The target is a (2Fe-2S) ferredoxin domain-containing protein from Dielma fastidiosa. The site considered here combines a helical stretch with neighboring strands and loops.

Target sequence: MVTIEICIGSSCFVKGSNEVVELLKNYIAEHHLEEKVQLKGAFCMGQCTKGLGIKVNGKILEGATLYNVVDLLEPELKELL

Starting antibody Fv: VH: QVQLVQSGAEVKKPGSSVKVSCKASGGSISTYPTSWVRQAPGQGLEWMGWIFPLFDMTNYAQKFQGRVIITADESSNTAYMELNSLKSEDTAVYYCAKMGRLSESEDDDGFYAVFDIWGQGTMVTVSS VL: DIVLTQTPLSLPVSLGDQASISCRSSQSLVDSDGYTYLHWYLQKPGQSPKLLIYKVSNRASGVPDRFSGSGSGTDFTLKISRVEAEDLGVYFCSQALNMESLTFGAGTKLELK

Predicted complex (target, then binder):
């Protein structure tokens, strides 16, 4: 089980969070990952960044944006694909 | 674009409960928080709580904790707000509102927690 | 809870006037990211509120440039450079510094003299 955490609080910024959530939900469905990947919300990720607040199994995806989030996730998901 | 349509006006007796619905179209309610905000006649706006269905998360204003229940049904794309133990001071218009991001700039990097889409409001009158 | 105090509560104007509405916060609305989580809504007579200004000074889509927001920390101002009939209604400031407690100002009614 791979856990993807998305920051949803105003104190933990998530750039384009609604759009990223929809993108990731569709990605999980398209690759049949519903039983292997869990999306979770979080208010605080323990690090103040000005980027998209995303963690994969506790690892911060540095520099994440709506435009690169899938590319950043794929190395972390490669064993499931 | 998301649109929110609420259920019709209700007249209730003190001590009863009301459940207001908020049906969304143009997007899934699972992927954003939906808030409930009320406005008593001639008064200001009062936030009651929100639900974020994808994460199974709810959050209630302290004033309403224990009296309000906010739920969502993803199959009908509808959010609900139930207020229990009604009193005359609960007479108000009840709004649902989508919370979200409004930035269209590539360099804008935040979720701003704005109420960007509002339902039309539901008048709830509590009288004996 | 963060208290937002709006002044004035009623603002009578003639069409074409400038208008200025104040919102003062009981504590700073600047988050650790450097952004300020102060928003403005307009509720026209008989309508739901609509987002007008977000993050102090950013106009929402479709909002005319005669609306401007300014301020910092705890003191904020909404200005209308030339009031039109469609601008009449109640203006609310709102803070969203903390997703666990959202608050509004009491409102400022912009109305004809």
């Amino acid at each position: 089980m791979v856990t993807i955490e998305i920051c949803i609080g105003s104190s933990c910024f998530v750039k384009g969070s609604n759009e990223v959530v929809e993108l990731l939900k569709n990605y999980i469905a398209e690759h049949h990952l519903e039983e292997k990947v869990q999306l979770k919300g979080a208010f605080c990720m323990g690090q103040c960044t000005k980027g998209l607040g995303i963690k994969v199994n506790g690892k911060i995806l540095e520099g994440a944006t709506l435009y690169n989030v899938v590319d950043l996730l794929e190395p972390e998901l490669k064993e499931l694909l | 674009q998301v649109q929110l349509v609420q259920s019709g006006a209700e007249v209730k007796k003190p001590g009863s409960s009301v459940k207001v619905s908020c049906k969304a179209s143009g997007g899934s309610i699972s992927t954003y928080p939906t808030s409930w905000v009320r406005q008593a006649p001639g008064q200001g706006l009062e936030w009651m709580g929100w639900i974020f269905p994808l994460f199974d998360m709810t959050n209630y204003a302290q004033k309403f904790q224990g009296r309000v229940i906010i739920t969502a049904d993803e199959s009908s794309n509808t959010a609900y707000m139930e207020l229990n133990s009604l009193k005359s001071e609960d007479t108000a218009v009840y709004y649902c509102a989508k919370m979200g991001r409004l930035s269209e700039s590539e360099d804008d990097d935040g979720f701003y927690a704005v109420f960007d889409i509002w339902g039309q409001g539901t008048m709830v009158t509590v009288s004996s | 809870d963060i208290v937002l105090t709006q002044t004035p509560l009623s603002l009578p104007v003639s069409l074409g006037d400038q208008a200025s509405i104040s919102c003062r916060s009981s504590q700073s609305l600047v988050d650790s990211d450097g952004y300020t989580y102060l928003h403005w809504y307009l509720q026209k007579p008989g309508q739901s509120p609509k987002l007008l200004i977000y993050k102090v000074s950013n106009r929402a889509s479709g909002v005319p440039d005669r609306f401007s927001g300014s301020g910092s920390g705890t003191d904020f101002t909404l200005k209308i450079s030339r009031v039109e009939a469609e601008d009449l209604g109640v203006y609310f400031c709102s803070q969203a510094l903390n997703m666990e407690s959202l608050t509004f100002g009491a409102g400022t009614k912009l109305e004809l003299k």

Binder residues carry HC for heavy chain or LC for light chain, numbered sequentially along each; residues without a prefix belong to the target. All structures are computed, so every effect on binding is a prediction rather than a measurement.

The starting design has no reliable placement on the target. Should we worry that mutating HC aspartate 109 to leucine, in CDR-H3, harms binding? No, predicted binding stays about the same. The placement remains uncertain, and the mutation is dropped.

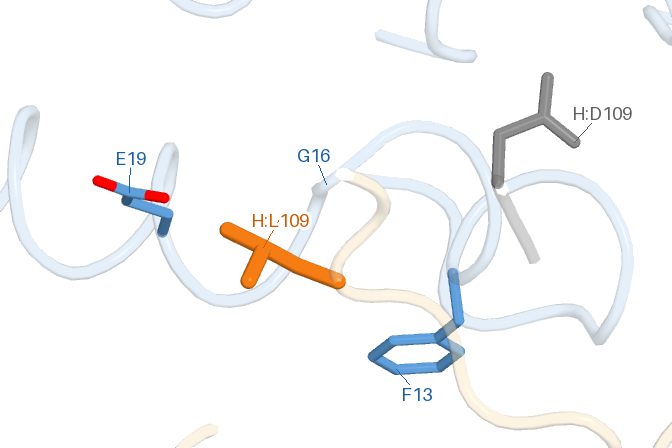
HC aspartate 109 to leucine, with the old binder overlaid on the new pose, the old side chain gray, the new orange, and target Phe13, Gly16 and Glu19 blue. These views use one predicted model apiece and draw its polar contacts as dashes; a bond that most other predictions lack is treated as absent in the text.

Would HC phenylalanine 55 to proline, in CDR-H2, make binding weaker or stronger? Probably neither; the predictions are roughly equal. Neither version settles into a pose we can interpret, and phenylalanine stays.

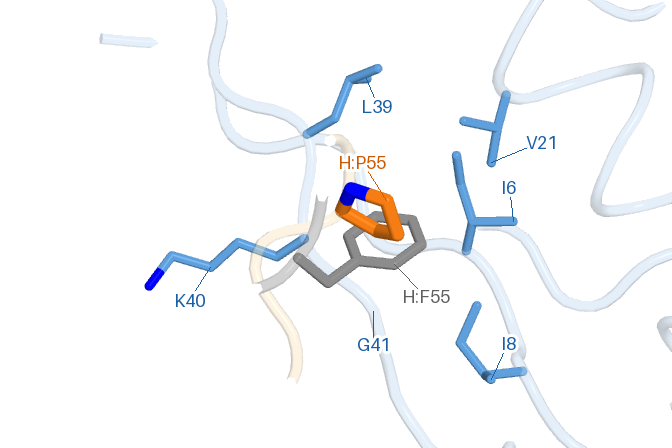
HC phenylalanine 55 to proline, beside Ile6, Ile8, Val21 and Gly41.

Is LC tyrosine 37 to leucine, in CDR-L1, positive, negative or neutral for predicted affinity? Positive, most likely. The binder now takes a defined position, with LC Leu37 against Ser10. Perhaps the smaller side chain lets the helix approach. This variant becomes the best design so far.

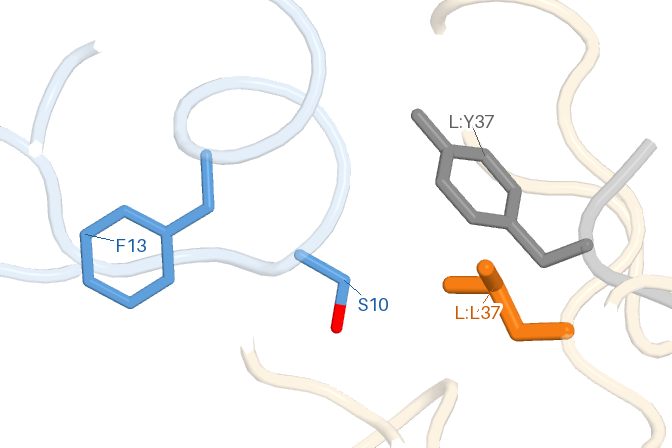
LC tyrosine 37 to leucine, with Ser10 and Phe13.

HC Asp109 now grazes Val14, while LC Leu37 rests on Ser10. After HC aspartate 109 to proline and LC leucine 37 to tyrosine, how does binding compare? It is predicted to be worse, and the defined pose disappears. Restoring tyrosine could explain that, though proline may contribute. Neither is kept.

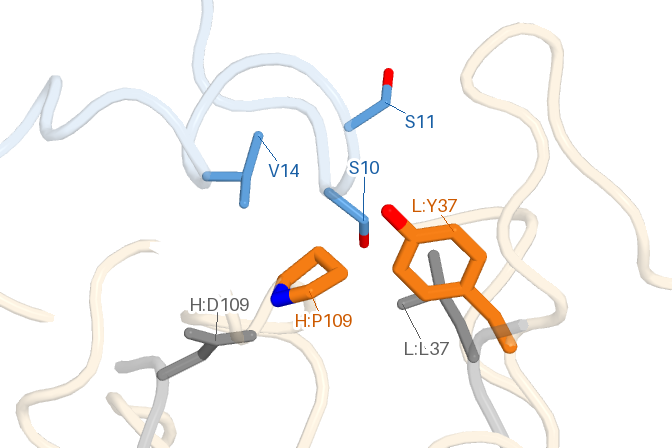
LC leucine 37 to tyrosine and HC aspartate 109 to proline, with Ser10, Ser11 and Val14.

In CDR-H2, HC Leu54 lies against Val21 and Lys25, and HC Asn59 just reaches Phe43. Do HC leucine 54 to asparagine and HC asparagine 59 to tryptophan endanger binding? No, they are expected to enhance it, and both carry forward.

HC Asn54 keeps the Val21 contact and hydrogen-bonds to Glu22 and Lys25, while HC Trp59 lies against Phe43. The pose shifts, giving up some contacts but adding a backbone-to-backbone hydrogen bond between HC Phe55 and Gly41. An amide beside charged residues and a ring beside a ring are both plausible gains, which this variant cannot separate.

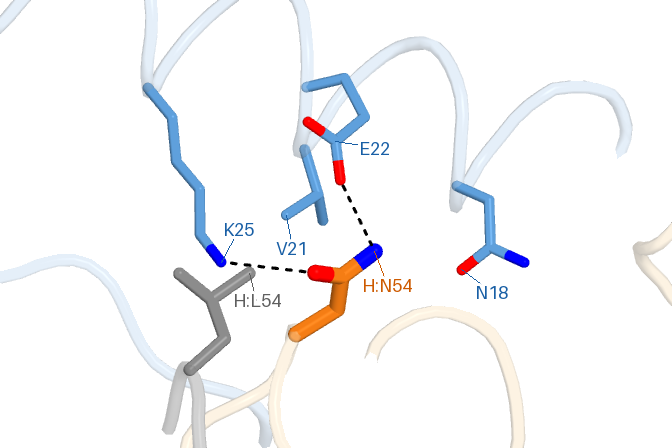
HC leucine 54 to asparagine, with Asn18, Val21, Glu22 and Lys25.

Nearby, HC Asp56 leans on Lys40. Would HC aspartate 56 to glutamine weaken binding or strengthen it? The prediction is about level. Glutamine only brushes Gln38, Leu39 and Lys40, apparently offering nothing extra, so aspartate remains.

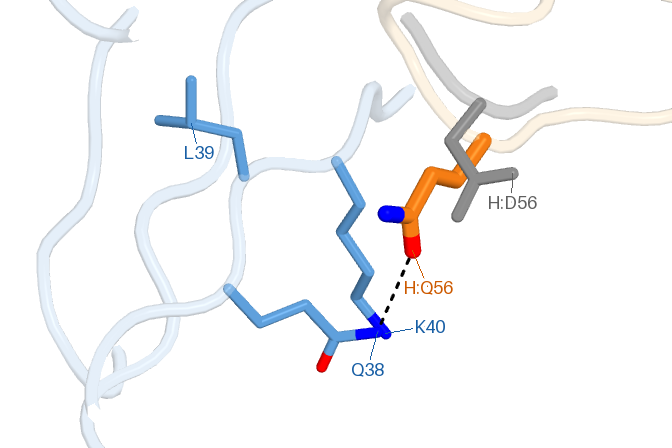
HC aspartate 56 to glutamine, with Gln38, Leu39 and Lys40.

HC Met57 nestles against Ile8, Gly41, Ala42 and Phe43, and LC Tyr35, in CDR-L1, skims Ser11. How would you rate HC methionine 57 to serine with LC tyrosine 35 to tryptophan? Strongly negative for predicted affinity, and both are discarded. No dependable pose remains. Serine probably cannot replace methionine's long nonpolar side chain, but the bulkier tryptophan may also interfere.

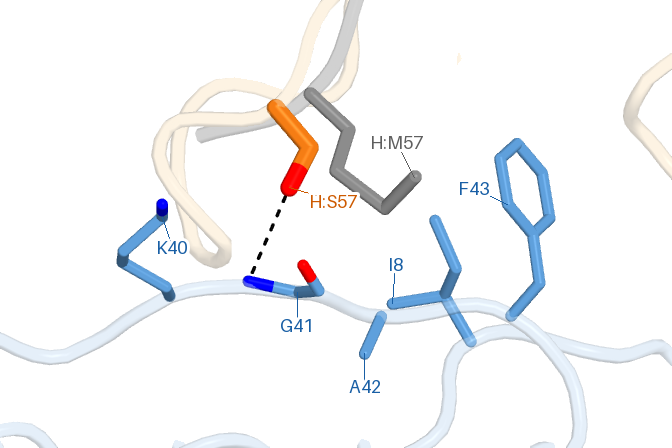
HC methionine 57 to serine, with Ile8, Gly41, Ala42 and Phe43.

HC Thr31, in CDR-H1, hydrogen-bonds to Asn18 through its backbone, HC Ala113 grazes Ser10, and LC Met99, in CDR-L3, contacts Phe43. What follows from HC threonine 31 to lysine, HC alanine 113 to valine and LC methionine 99 to proline? Predicted binding improves, and all three are adopted. Yet HC Lys31 only brushes Asn18 and Glu22, HC Val113 has no lasting contact, and LC Pro99 still meets Phe43. These contacts do not explain the gain.

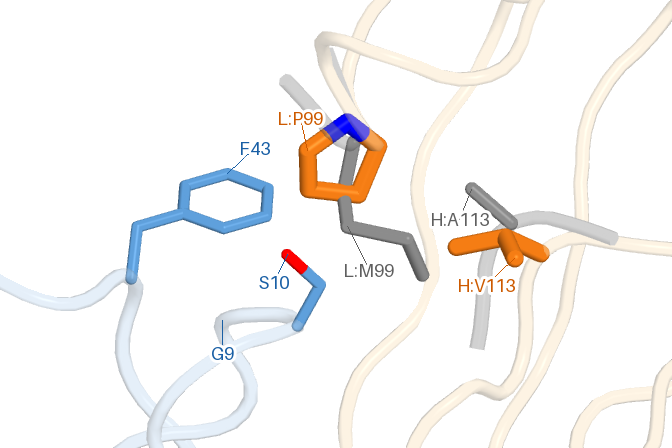
LC methionine 99 to proline and HC alanine 113 to valine, with Gly9, Ser10 and Phe43.

With HC Lys31 lightly touching Asn18 and Glu22, and HC Asp109 grazing Val14, is there a risk in HC lysine 31 to threonine plus HC aspartate 109 to leucine? Yes, binding is predicted to worsen, and the pair is set aside. HC Thr31 recovers its backbone bond to Asn18, while HC Leu109 only skims Phe13 and Val14. The cause of the loss is unclear.

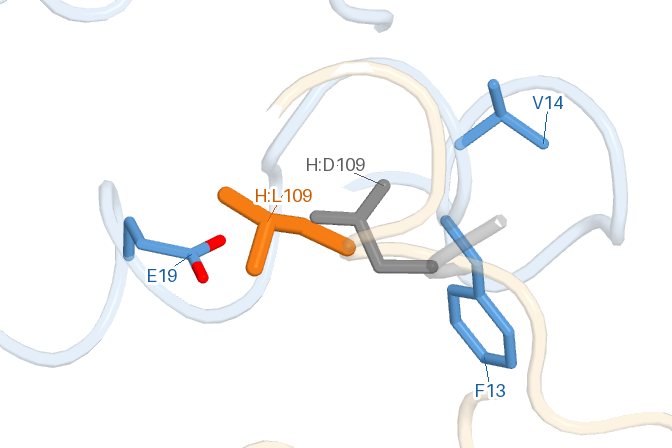
HC aspartate 109 to leucine, with Phe13, Val14 and Glu19.

HC Asn54 hydrogen-bonds to Asn18, Glu22 and Lys25, HC Arg101 has no stable target partner, and LC Asp31 just reaches Ser10. Is binding weaker or stronger with HC asparagine 54 to phenylalanine, HC arginine 101 to serine and LC aspartate 31 to valine? Far weaker, by prediction, and none is retained. The placement becomes unreliable. Losing the asparagine's hydrogen bonds is a likely cause, although the other mutations may share the blame.

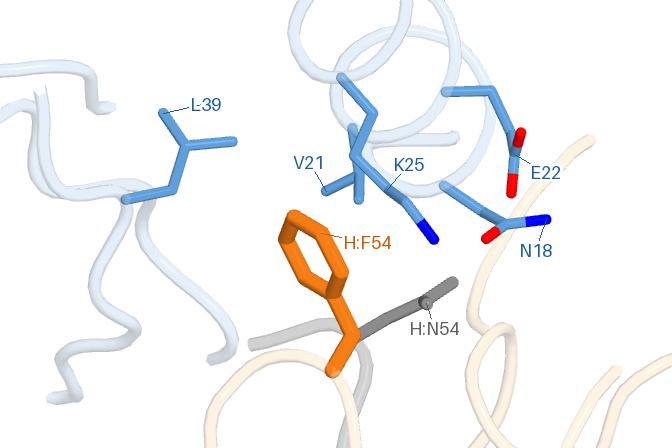
HC asparagine 54 to phenylalanine, with Asn18, Val21, Glu22 and Lys25.

HC Asp56 still rests on Lys40. How does HC aspartate 56 to glutamine rate in the best design so far? Negative for predicted affinity, so aspartate stays. Glutamine hydrogen-bonds to the backbone of Leu39, but HC Phe55 loses contact with Phe13. In this setting, the new bond may come at the expense of neighboring packing.

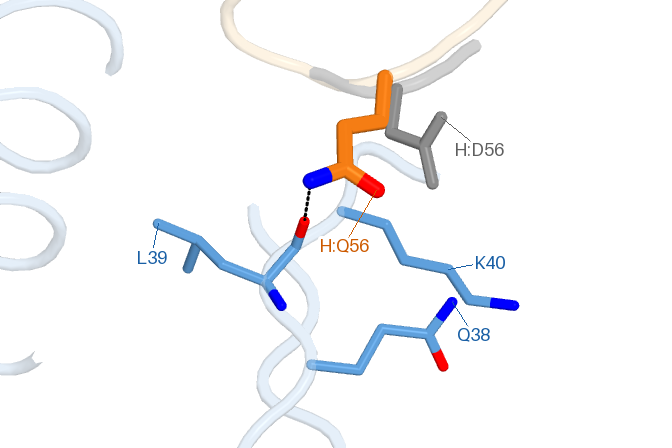
HC aspartate 56 to glutamine, beside Gln38, Leu39 and Lys40.

HC Pro53 grazes Lys25, and LC Pro99 sits on Phe43. Following HC proline 53 to leucine and LC proline 99 to methionine, how does the binder compare? It is predicted to bind better, and both are kept.

HC Leu53 makes no persistent contact, whereas LC Met99 now reaches Ile8, Gly9 and Phe13. Elsewhere, HC Val113 gains Phe13 as HC Tyr112 loses it, and LC Asp33 forms a salt bridge with Lys15. Methionine may cover the nonpolar patch better, or removing either proline may let the loops adjust.

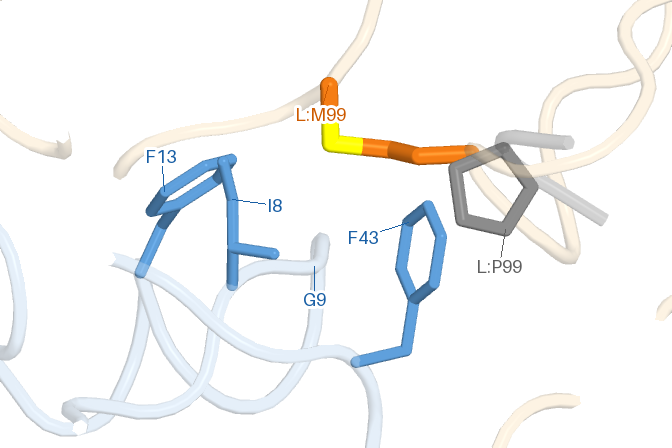
LC proline 99 to methionine, with Ile8, Gly9, Phe13 and Phe43.

HC Asn54 touches Val21 and hydrogen-bonds to Glu22 and Lys25. Should HC asparagine 54 to leucine, on its own, concern us? Yes, predicted binding falls sharply, and asparagine stays. Leucine lies against Asn18, Val21 and Glu22, and its backbone bonds to Lys25, while HC Phe55 loses Phe13. Leucine's side chain cannot form hydrogen bonds, which suggests that packing alone does not satisfy this polar helix face.

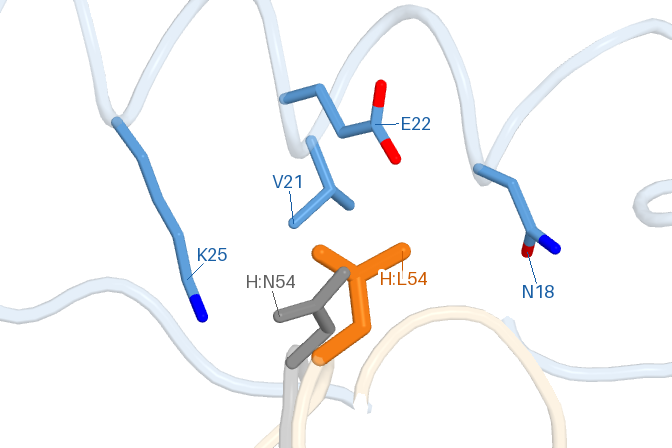
HC asparagine 54 to leucine, with Asn18, Val21, Glu22 and Lys25.

HC Asp109 currently has no consistent target contact. Would HC aspartate 109 to leucine now make binding weaker or stronger? Stronger, the prediction says, and it is adopted. Leucine settles against Val14, Lys15, Gly16 and Glu19. HC Phe52 and HC Asn54 engage Asn18, and HC Tyr112 regains Phe13 as HC Phe111 loses it. Earlier variants with this mutation show no gain, so leucine probably helps only once the loop is positioned to seat it.

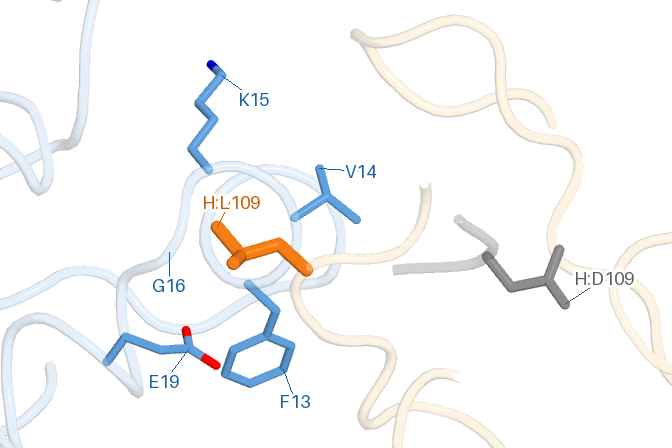
HC aspartate 109 to leucine, with the old binder overlaid on the new pose, beside Val14, Lys15, Gly16 and Glu19.

HC Phe55 sits among Ile6, Ile8, Phe13, Ser17, Asn18, Val21 and Gly41. HC Gly110 brushes Phe13 and Val14, and HC Tyr112 contacts Phe13 and hydrogen-bonds to Asn18. How would you rate HC phenylalanine 55 to tyrosine, HC glycine 110 to valine and HC tyrosine 112 to tryptophan together? Strongly negative for predicted affinity, and all are rejected.

HC Tyr55 gains hydrogen bonds to Ser17 and the Asn18 backbone but loses Phe13. HC Val110 holds no contact, HC Trp112 lacks the bond to Asn18, and HC Lys31 and HC Phe52 lose contacts too. Added bulk may disturb a close fit, though no single mutation can be blamed.

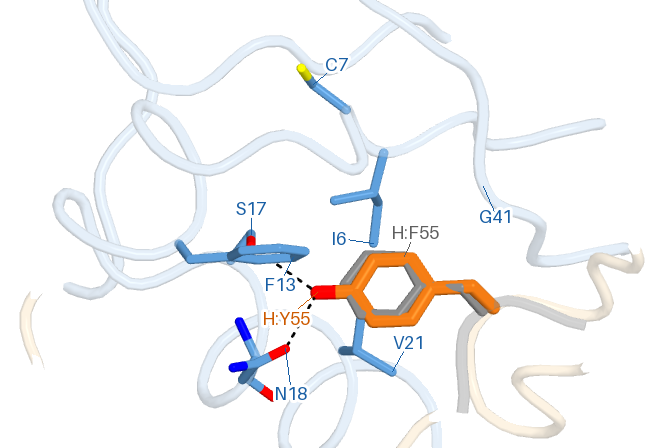
HC phenylalanine 55 to tyrosine, with Ile6, Phe13, Ser17, Asn18, Val21 and Gly41.

The best design overall carries HC Lys31, HC Leu53, HC Asn54, HC Trp59, HC Leu109, HC Val113 and LC Leu37. It is predicted to bind far better than the start, with a confidently modeled interface.

Final sequence: VH: QVQLVQSGAEVKKPGSSVKVSCKASGGSISKYPTSWVRQAPGQGLEWMGWIFLNFDMTWYAQKFQGRVIITADESSNTAYMELNSLKSEDTAVYYCAKMGRLSESEDDLGFYVVFDIWGQGTMVTVSS VL: DIVLTQTPLSLPVSLGDQASISCRSSQSLVDSDGYTLLHWYLQKPGQSPKLLIYKVSNRASGVPDRFSGSGSGTDFTLKISRVEAEDLGVYFCSQALNMESLTFGAGTKLELK

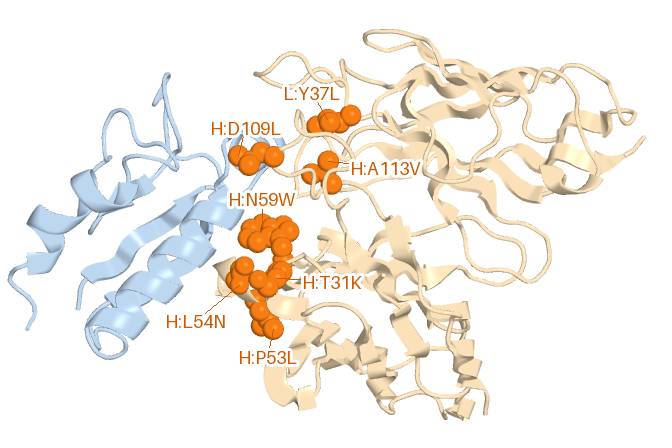
The final complex, with the target pale blue, the binder pale orange, and side chains that differ from the start as orange spheres.

What, then, does this target want? The predictions favor a largely nonpolar CDR-H2, with HC Trp50, HC Phe52, HC Phe55, HC Met57 and HC Trp59 covering the patch around Ile8, Phe13 and Phe43. Within that loop they favor a small polar side chain, HC Asn54, bonding to Asn18, Glu22 and Lys25. CDR-H3 adds a well-seated HC Leu109 near Val14, and HC Tyr112 spanning Phe13 and Asn18. Small polar residues at LC 31 to 33 bond to Ser10 and Ser11, and leucine is preferred to tyrosine at LC 37.

The predictions discourage a hydrophobic residue at HC 54 and give no reason to use glutamine at HC 56. More tentatively, since these mutations come in combinations, they caution against shrinking HC Met57 or enlarging HC Phe55, HC Gly110 and HC Tyr112 together.